Biochemist: The target is a DUF1905 domain-containing protein from Actinomycetes, and the starting design is a 65-residue minibinder.

Target: MVTFTTALLQLGNNVGIEVPEDVVLSFGAGKRVPVIVTIAGYSYASTTAVMGGRFLLPLAKEHREAIGVSGGETHEVTLTHDTSSRETPVPDDLAEALDRSHVREAFDVLAPSKRKEHVRQVESAKAEETRQRRITKIIDSLT

Starting design: MAIFLRMSRPEIYEYLASQSLAVYRRYRRELRRYLGDRAPRQFWRELDSVEAFLRVQEGYPPGEQ

Structure prediction before any mutation:
Amino acid sequence: MVTFTTALLQLGNNVGIEVPEDVVLSFGAGKRVPVIVTIAGYSYASTTAVMGGRFLLPLAKEHREAIGVSGGETHEVTLTHDTSSRETPVPDDLAEALDRSHVREAFDVLAPSKRKEHVRQVESAKAEETRQRRITKIIDSLT
Amino acid sequence: MAIFLRMSRPEIYEYLASQSLAVYRRYRRELRRYLGDRAPRQFWRELDSVEAFLRVQEGYPPGEQ
């Protein structure tokens, strides 16, 4: 759990929280880190977006309005590493197919329930031909 | 596309992160047609990060299409 202070970044009508690189890397989970964000007593789940050496967390309008914060204001932000998204193991053949088609990142950002359903569809196939067909459908849905 | 020819990659990301998702998607298509395989994979990966950022701003749950 890491705490830092920053001015909220106004990007047109959008607002982001810029996370220092040393804070991102401190979790030992690379540059795209799933986190629980706490700001002004409000908490939400997000993942760091990598943008040319900068690391941003979105702060959606519904959250800003619920908290009462605006871009340009300085706030203390606390990040906790969120490991809940790693609860669904991906079978090796599905993982290889996702990697070959360059959609593994798209799969990993799906909602947990959607990932669980994709894995269930693959693992419940009785025939290898059916299993491969289901893997192909998953790949096609992500391209 | 003329707008991006004068921008560094960080400037492109910041500019696109300031747009709506619909505008981002239009520019993403133009960049793909113009640059295609000439741009490094990191560029396209970071544009995916901008898209994820914008999806959240517009109230889409993470990972939804």

How does it sit?

Structural biologist: Every structure and binding effect here is computed, not measured. The binder lays its second and fourth helices against the target's strands and loops. From the fourth, Phe53 nestles among target Leu11, Gly16, Met51, Leu56, Leu57 and Pro58. Binder Gln57 hydrogen-bonds to target Arg64 and the Val15 backbone, and binder Glu46 to the target's Gly52 backbone. From the second helix, Tyr13 and Ala17 rest on target Met51, while Glu14 forms a salt bridge with target Arg54.

Biochemist: Take a mutant with Ala17 to Ile, Arg41 to Leu, Glu46 to Tyr and Pro62 to Asn. True or false: it would cost the binder some predicted binding.

Structural biologist: True, a great deal. Binder Tyr46 lies along target Val50, Met51 and Gly52 without the glutamate's hydrogen bond, and binder Ile17 reaches target Leu11. The pose shifts, and binder Phe53 loses target Met51. No single substitution can be blamed.

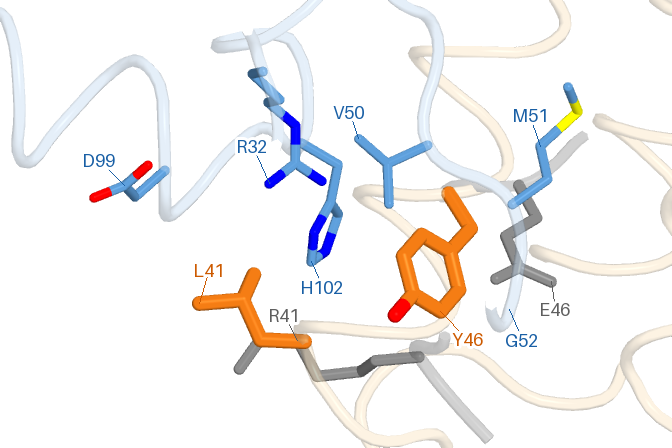
Glu46 to Tyr and Arg41 to Leu near target Val50, Met51, Gly52 and His102, with old side chains gray, new ones orange and target residues blue. Each close-up shows one of several predicted models, with close polar atoms joined by dashes; a bond that most other predictions lack is treated as absent in the text.

Biochemist: Is predicted binding preserved, improved or reduced following Glu14 to Trp, Ser18 to Pro, Val50 to Thr and Gln57 to Met?

Structural biologist: Sharply reduced, with no reliable pose. Tryptophan cannot keep the salt bridge to target Arg54, methionine lacks binder Gln57's hydrogen-bonding amide, and proline may disturb the second helix.

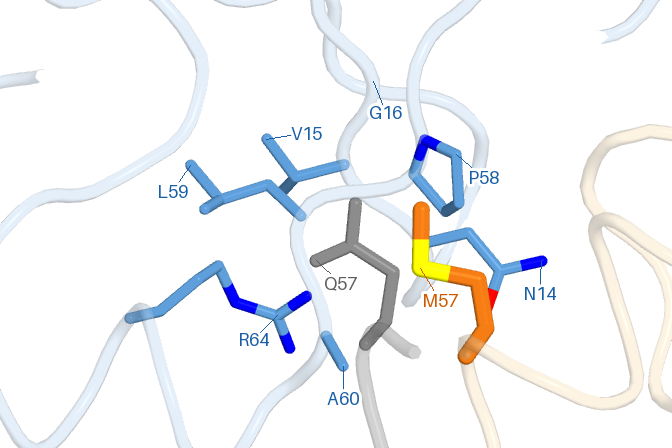
Gln57 to Met beside target Asn14, Val15 and Arg64.

Biochemist: Is Ala52 to Arg expected to be deleterious to binding?

Structural biologist: No, it is neutral. The alanine makes no lasting contact. The arginine approaches target Arg32 while binder Arg45 withdraws, perhaps trading one repulsion for another. The starting design remains the current lead.

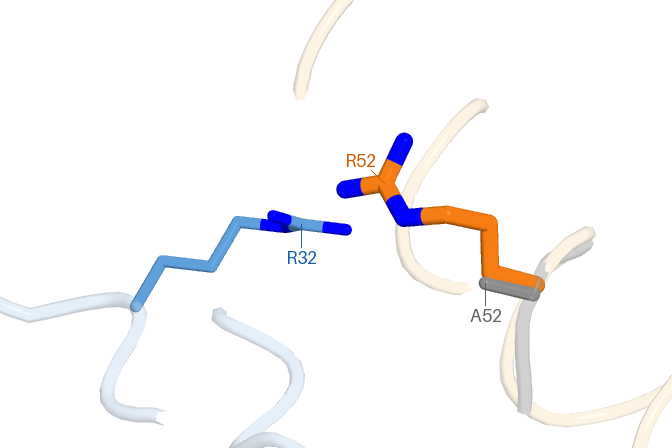
Ala52 to Arg near target Arg32.

Biochemist: If we swap in Glu46 to Lys, does the modelled binder hold on any differently?

Structural biologist: Yes, it loses hold badly, and its placement becomes uncertain. The glutamate touches target Val50 and hydrogen-bonds to the Gly52 backbone. Lysine cannot accept a hydrogen bond, and probably brings unwelcome positive charge toward target Arg32.

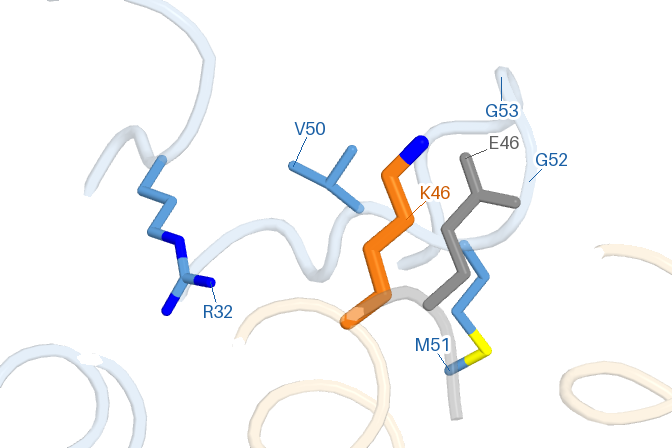
Glu46 to Lys beside target Arg32, Val50 and Gly52.

Biochemist: Is Ala17 to Met predicted to make the binder stickier?

Structural biologist: No, less sticky. The methionine keeps the alanine's contacts and adds target Leu11 and Leu56, but binder Phe53 loses target Met51, as it does in the mutant containing Ile17. I infer that a larger side chain crowds this hydrophobic patch.

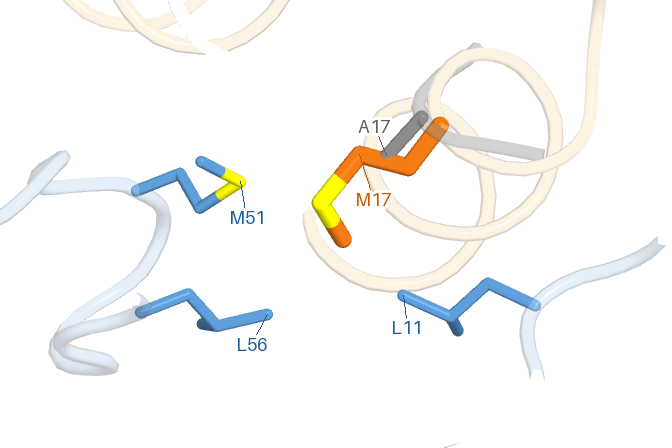
Ala17 to Met among target Leu11, Met51 and Leu56.

Biochemist: True or false: Ser18 to Ala would lower predicted binding.

Structural biologist: False; binding is retained. Both residues rest against target Leu11, so the hydroxyl seems dispensable. The current lead is unchanged.

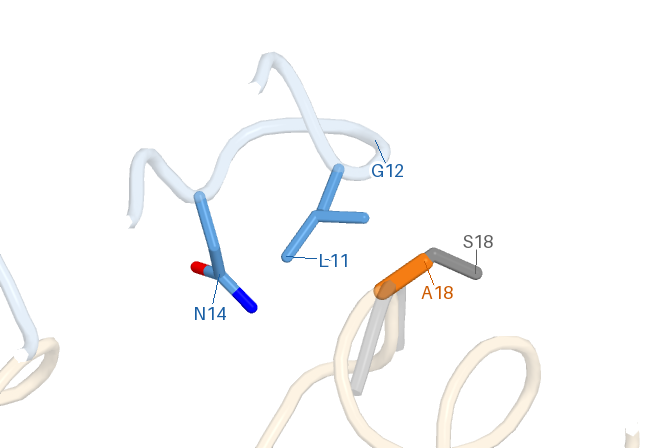
Ser18 to Ala near target Leu11, Gly12 and Asn14.

Biochemist: Does Arg45 to Gln preserve, improve or reduce computed binding?

Structural biologist: It preserves it. The binder's arginine lies against target Arg32, whereas glutamine only grazes it. Relief from repulsion may cancel the lost packing, and the substitution is not kept.

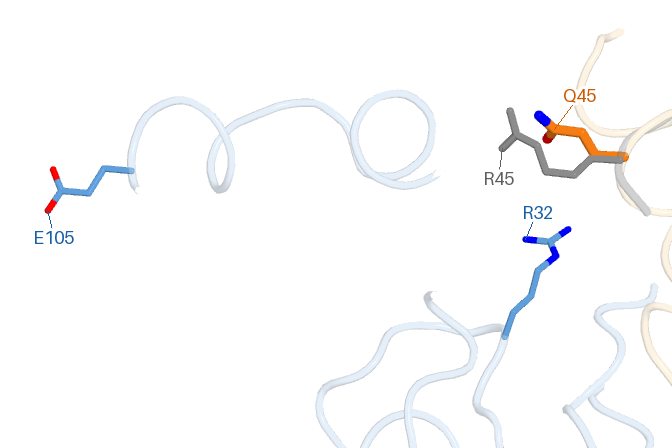
Arg45 to Gln near target Arg32 and Glu105.

Biochemist: Is Tyr24 to Phe deleterious in the model?

Structural biologist: No, it is neutral, and it is set aside too. This position is on the binder's third helix, and neither ring makes sustained contact with the target.

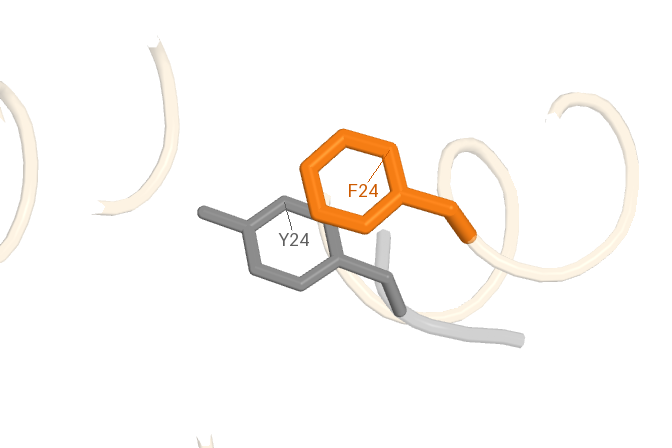
Tyr24 to Phe, with no target residue close enough to draw.

Biochemist: With Ala17 to Leu, Gln19 to Val, Arg41 to Gly and Leu54 to Pro swapped in, does the predicted hold change?

Structural biologist: Yes, it is far weaker, with no dependable pose. Leucine may crowd the spot where binder Ala17 meets target Met51. Glycine and proline could also destabilize the fourth helix, which supplies much of the interface.

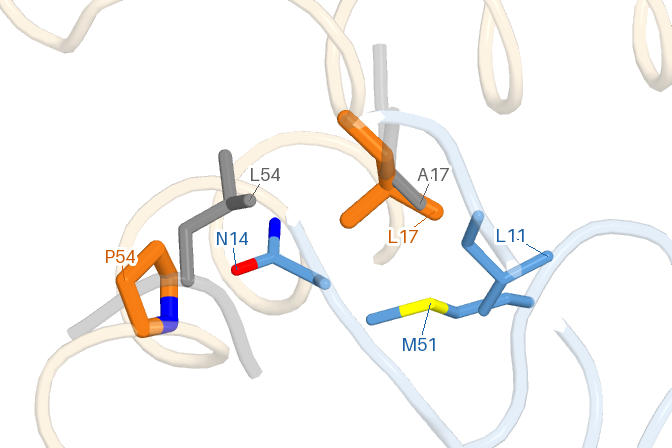
Ala17 to Leu and Leu54 to Pro near target Leu11, Asn14 and Met51.

Biochemist: Are Glu14 to Met, Arg45 to Lys, Glu46 to Phe and Phe53 to Tyr together likely to make the modelled binder stickier?

Structural biologist: No, much less sticky, and it finds no convincing position. The glutamates that bond to target Arg54 and Gly52 are both gone, and tyrosine would bring a hydroxyl into a largely nonpolar pocket. Any of these could contribute.

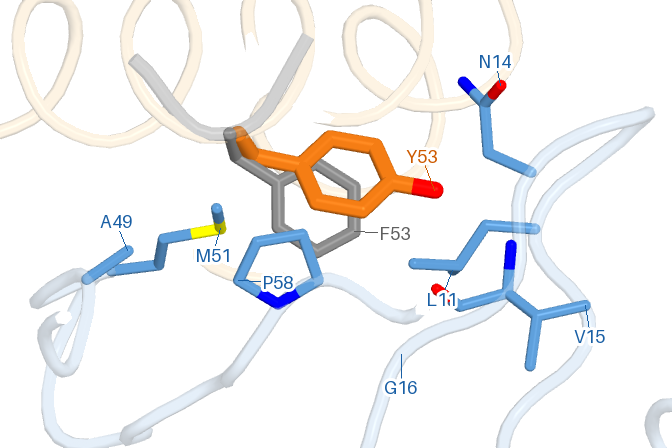
Phe53 to Tyr, overlaid on the earlier design's pose, among target Leu11, Gly16, Met51 and Pro58.

Biochemist: True or false: Pro10 to Leu, Ser49 to Leu, Leu54 to Val and Gln57 to Ile would cost predicted binding.

Structural biologist: True, the loss is large and the pose unresolved. Isoleucine cannot reproduce binder Gln57's hydrogen bonds, and leucine may fit poorly where binder Ser49 meets target Ala49 and Val50.

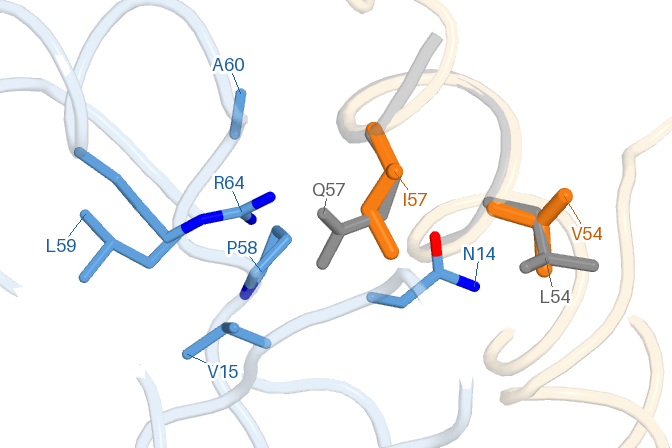
Gln57 to Ile and Leu54 to Val, overlaid on the earlier design's pose, near target Asn14, Val15 and Arg64.

Biochemist: Is predicted binding preserved, improved or reduced following Pro62 to Met?

Structural biologist: Preserved. The proline, in the binder's tail, only brushes target Ala111, and methionine finds no consistent partner. There is apparently little to lose here, and the current lead stays.

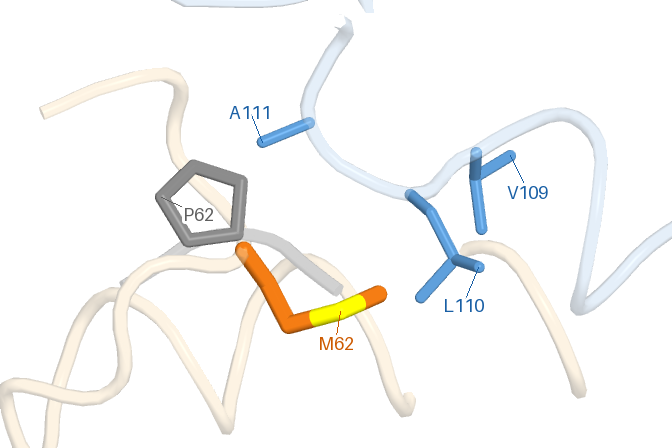
Pro62 to Met near target Val109, Leu110 and Ala111.

Biochemist: Is combining Tyr13 to Trp, Ser18 to Arg, Gln57 to Glu and Pro62 to Glu expected to be deleterious?

Structural biologist: Yes, severely, and no trustworthy complex emerges. Glutamate might suit target Arg64, but it cannot donate a hydrogen bond as binder Gln57 can. The bulkier tryptophan and arginine may also crowd target Met51 and Leu11.

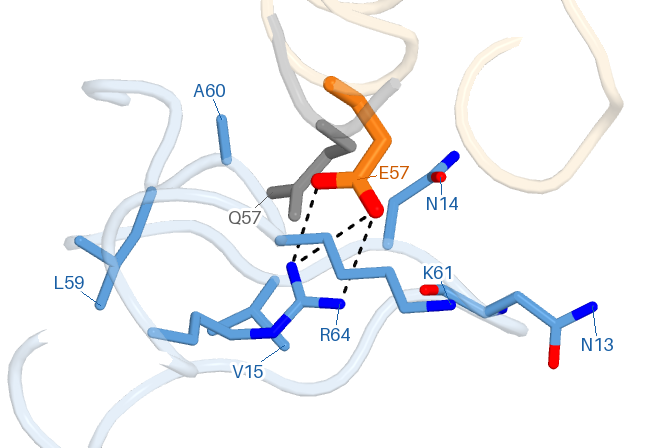
Gln57 to Glu beside target Asn14, Val15, Lys61 and Arg64.

Biochemist: If we swap in Gln19 to Asn, Phe53 to Ile, Gly63 to Asp and Glu64 to Asp, does the modelled binder hold on differently?

Structural biologist: Yes, far more weakly, with no settled pose. I suspect isoleucine cannot fill the ring's place between target Leu11, Met51 and Pro58. Binder Gln19 bonds to target Asn14 through its backbone, and the other two positions are peripheral, but this mutant cannot separate their effects.

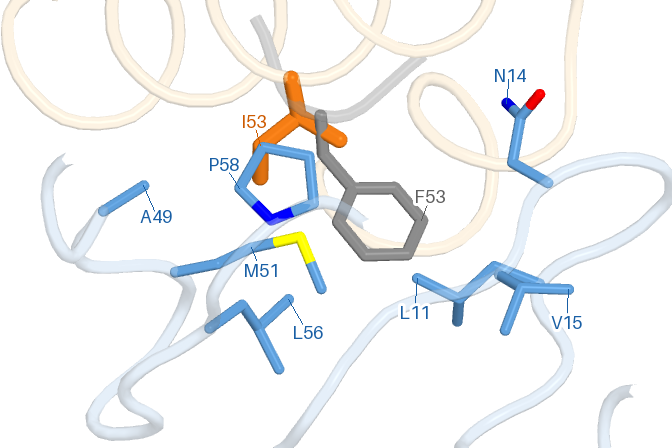
Phe53 to Ile among target Leu11, Met51, Leu56 and Pro58.

Biochemist: Is Ser49 to Asp predicted to make the binder stickier?

Structural biologist: Yes, stickier. The serine simply rests on target Ala49 and Val50. The aspartate forms a salt bridge with target Arg32 and a hydrogen bond to the Val50 backbone. That plausibly explains the gain, since Arg32 previously faced the like charge of binder Arg45. This mutant becomes the current lead.

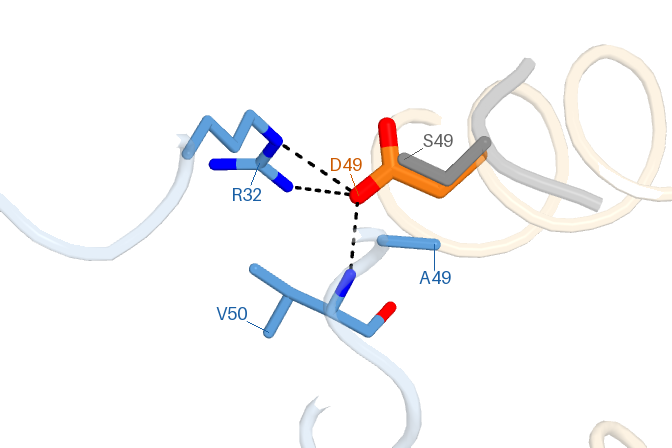
Ser49 to Asp beside target Arg32, Ala49 and Val50.

Biochemist: True or false: adding Glu14 to Asp, Glu46 to Leu, Val50 to Arg and Pro62 to His would cost predicted binding.

Structural biologist: True, heavily, and the pose is left in doubt. Leucine lacks the carboxylate that bonds to target Gly52, and arginine puts a charge where binder Val50 meets target Met51. The shorter aspartate may also struggle to reach target Arg54.

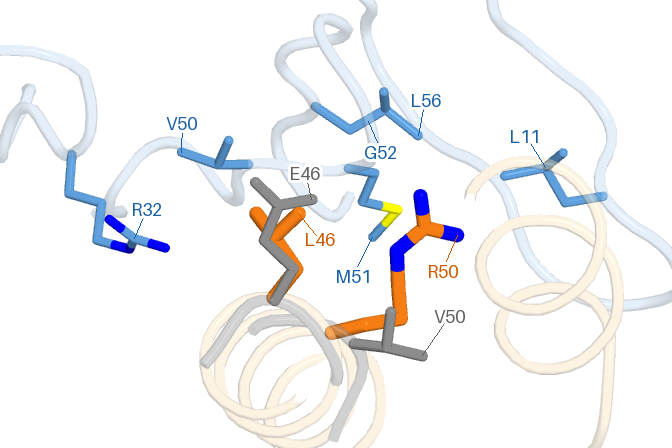
Glu46 to Leu and Val50 to Arg, overlaid on the earlier design's pose, near target Arg32, Met51 and Gly52.

Biochemist: Do Ser18 to Ala, Glu51 to Gly, Ala52 to Arg and Val56 to Ser preserve, improve or reduce computed binding?

Structural biologist: They improve it, and this is now the current lead. The pose shifts, and binder Arg52 hydrogen-bonds to the backbone of target Thr47 and Thr48. Binder Ala18 and Ser56 keep their positions' contacts with target Leu11 and Pro58, and Gly51 has no regular partner. Arg52 alone is neutral in the starting design, so binder Asp49 may help it tolerate target Arg32, but no mutant isolates the source of this gain.

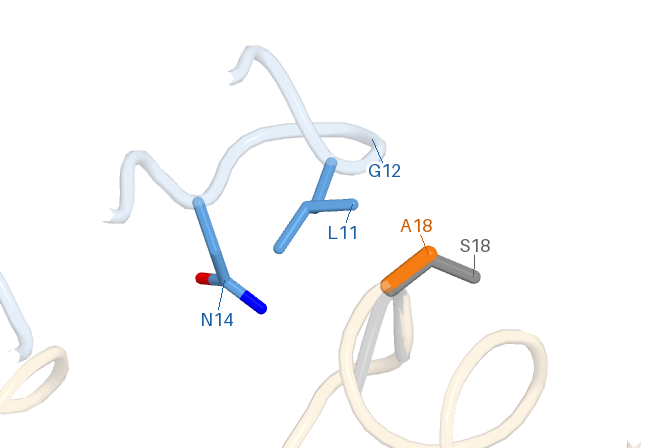
Ser18 to Ala near target Leu11, Gly12 and Asn14, with the old binder overlaid on the new pose.

Biochemist: Is Asp49 to His deleterious to predicted binding?

Structural biologist: Yes. Histidine keeps the hydrogen bond to target Val50 but loses the salt bridge with Arg32. The pose moves, and binder Arg52 loses its bond to target Thr47. This supports the idea that negative charge is what helps here.

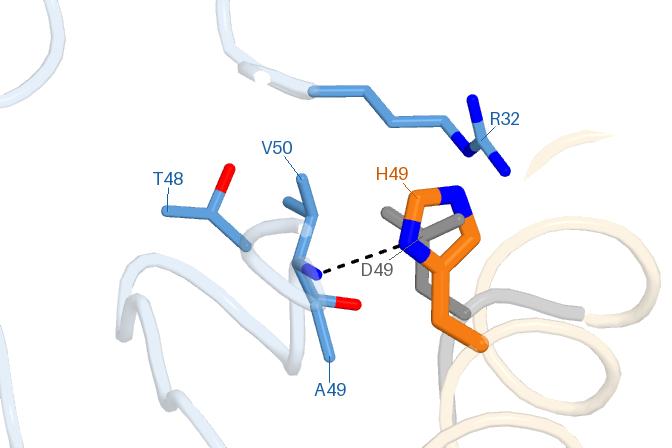
Asp49 to His beside target Arg32, Ala49 and Val50.

Biochemist: With Asp37 to Glu, Glu46 to Asp, Phe53 to Val and Gln65 to Lys swapped in, does the predicted hold change?

Structural biologist: Yes, it weakens greatly, and the pose shifts. Of the phenylalanine's partners, valine retains only target Leu56 and Pro58. Binder Asp46 pairs with target Arg32 but gives up Val50 and Gly52. The other two substitutions lie off the interface, so these losses are the likelier causes.

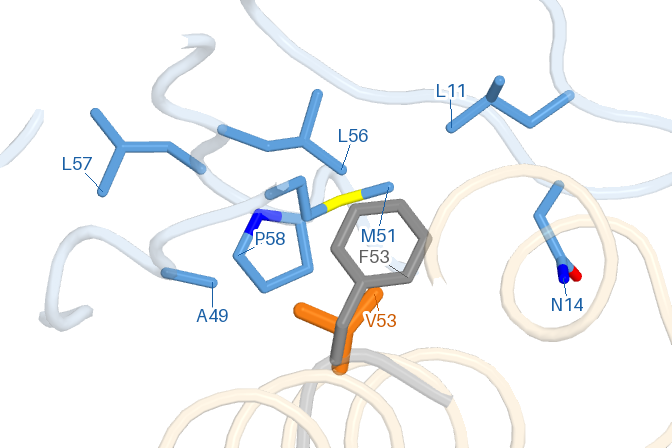
Phe53 to Val among target Leu11, Met51, Leu56 and Pro58.

Biochemist: Which design comes out best overall?

Structural biologist: The one carrying Ser18 to Ala, Ser49 to Asp, Glu51 to Gly, Ala52 to Arg and Val56 to Ser. It is predicted to bind far better than the start, with a confidently modelled interface.

Final design: MAIFLRMSRPEIYEYLAAQSLAVYRRYRRELRRYLGDRAPRQFWRELDDVGRFLRSQEGYPPGEQ

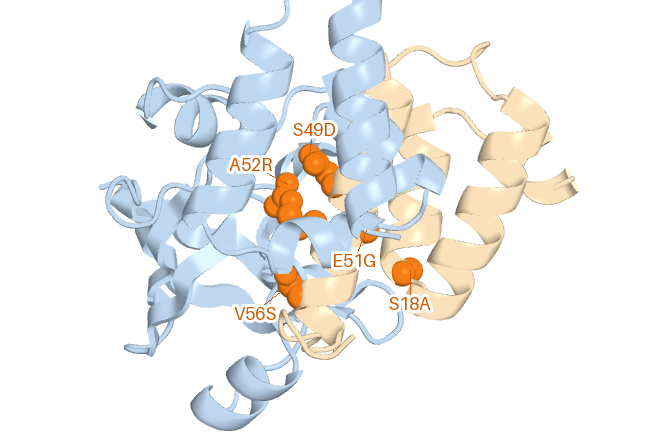
The whole final complex, with the target pale blue, the binder pale orange and side chains that differ from the start as orange spheres.

Biochemist: So what does this target want from a binder?

Structural biologist: The predictions favor a hydrophobic center ringed by well-placed polar groups. Binder Phe53 fills the pocket around target Leu11, Met51 and Pro58, supported by Tyr13, Val50 and a small Ala17. Single substitutions support an aspartate at binder position 49, facing target Arg32, and a glutamate at 46, reaching the target's Gly52 backbone.

The predictions also favor keeping binder Glu14 for target Arg54, and Gln57 for target Val15 and Arg64, though these, like Phe53, change only in combinations. Binder Arg52 can add bonds to the backbone of target Thr47 and Thr48, while positions 18, 24, 45 and 62 each tolerate a modest change. Avoid bulk at binder position 17, positive charge at 46 and loss of the acid at 49, and probably also a smaller side chain at 53 or proline within the binding helices.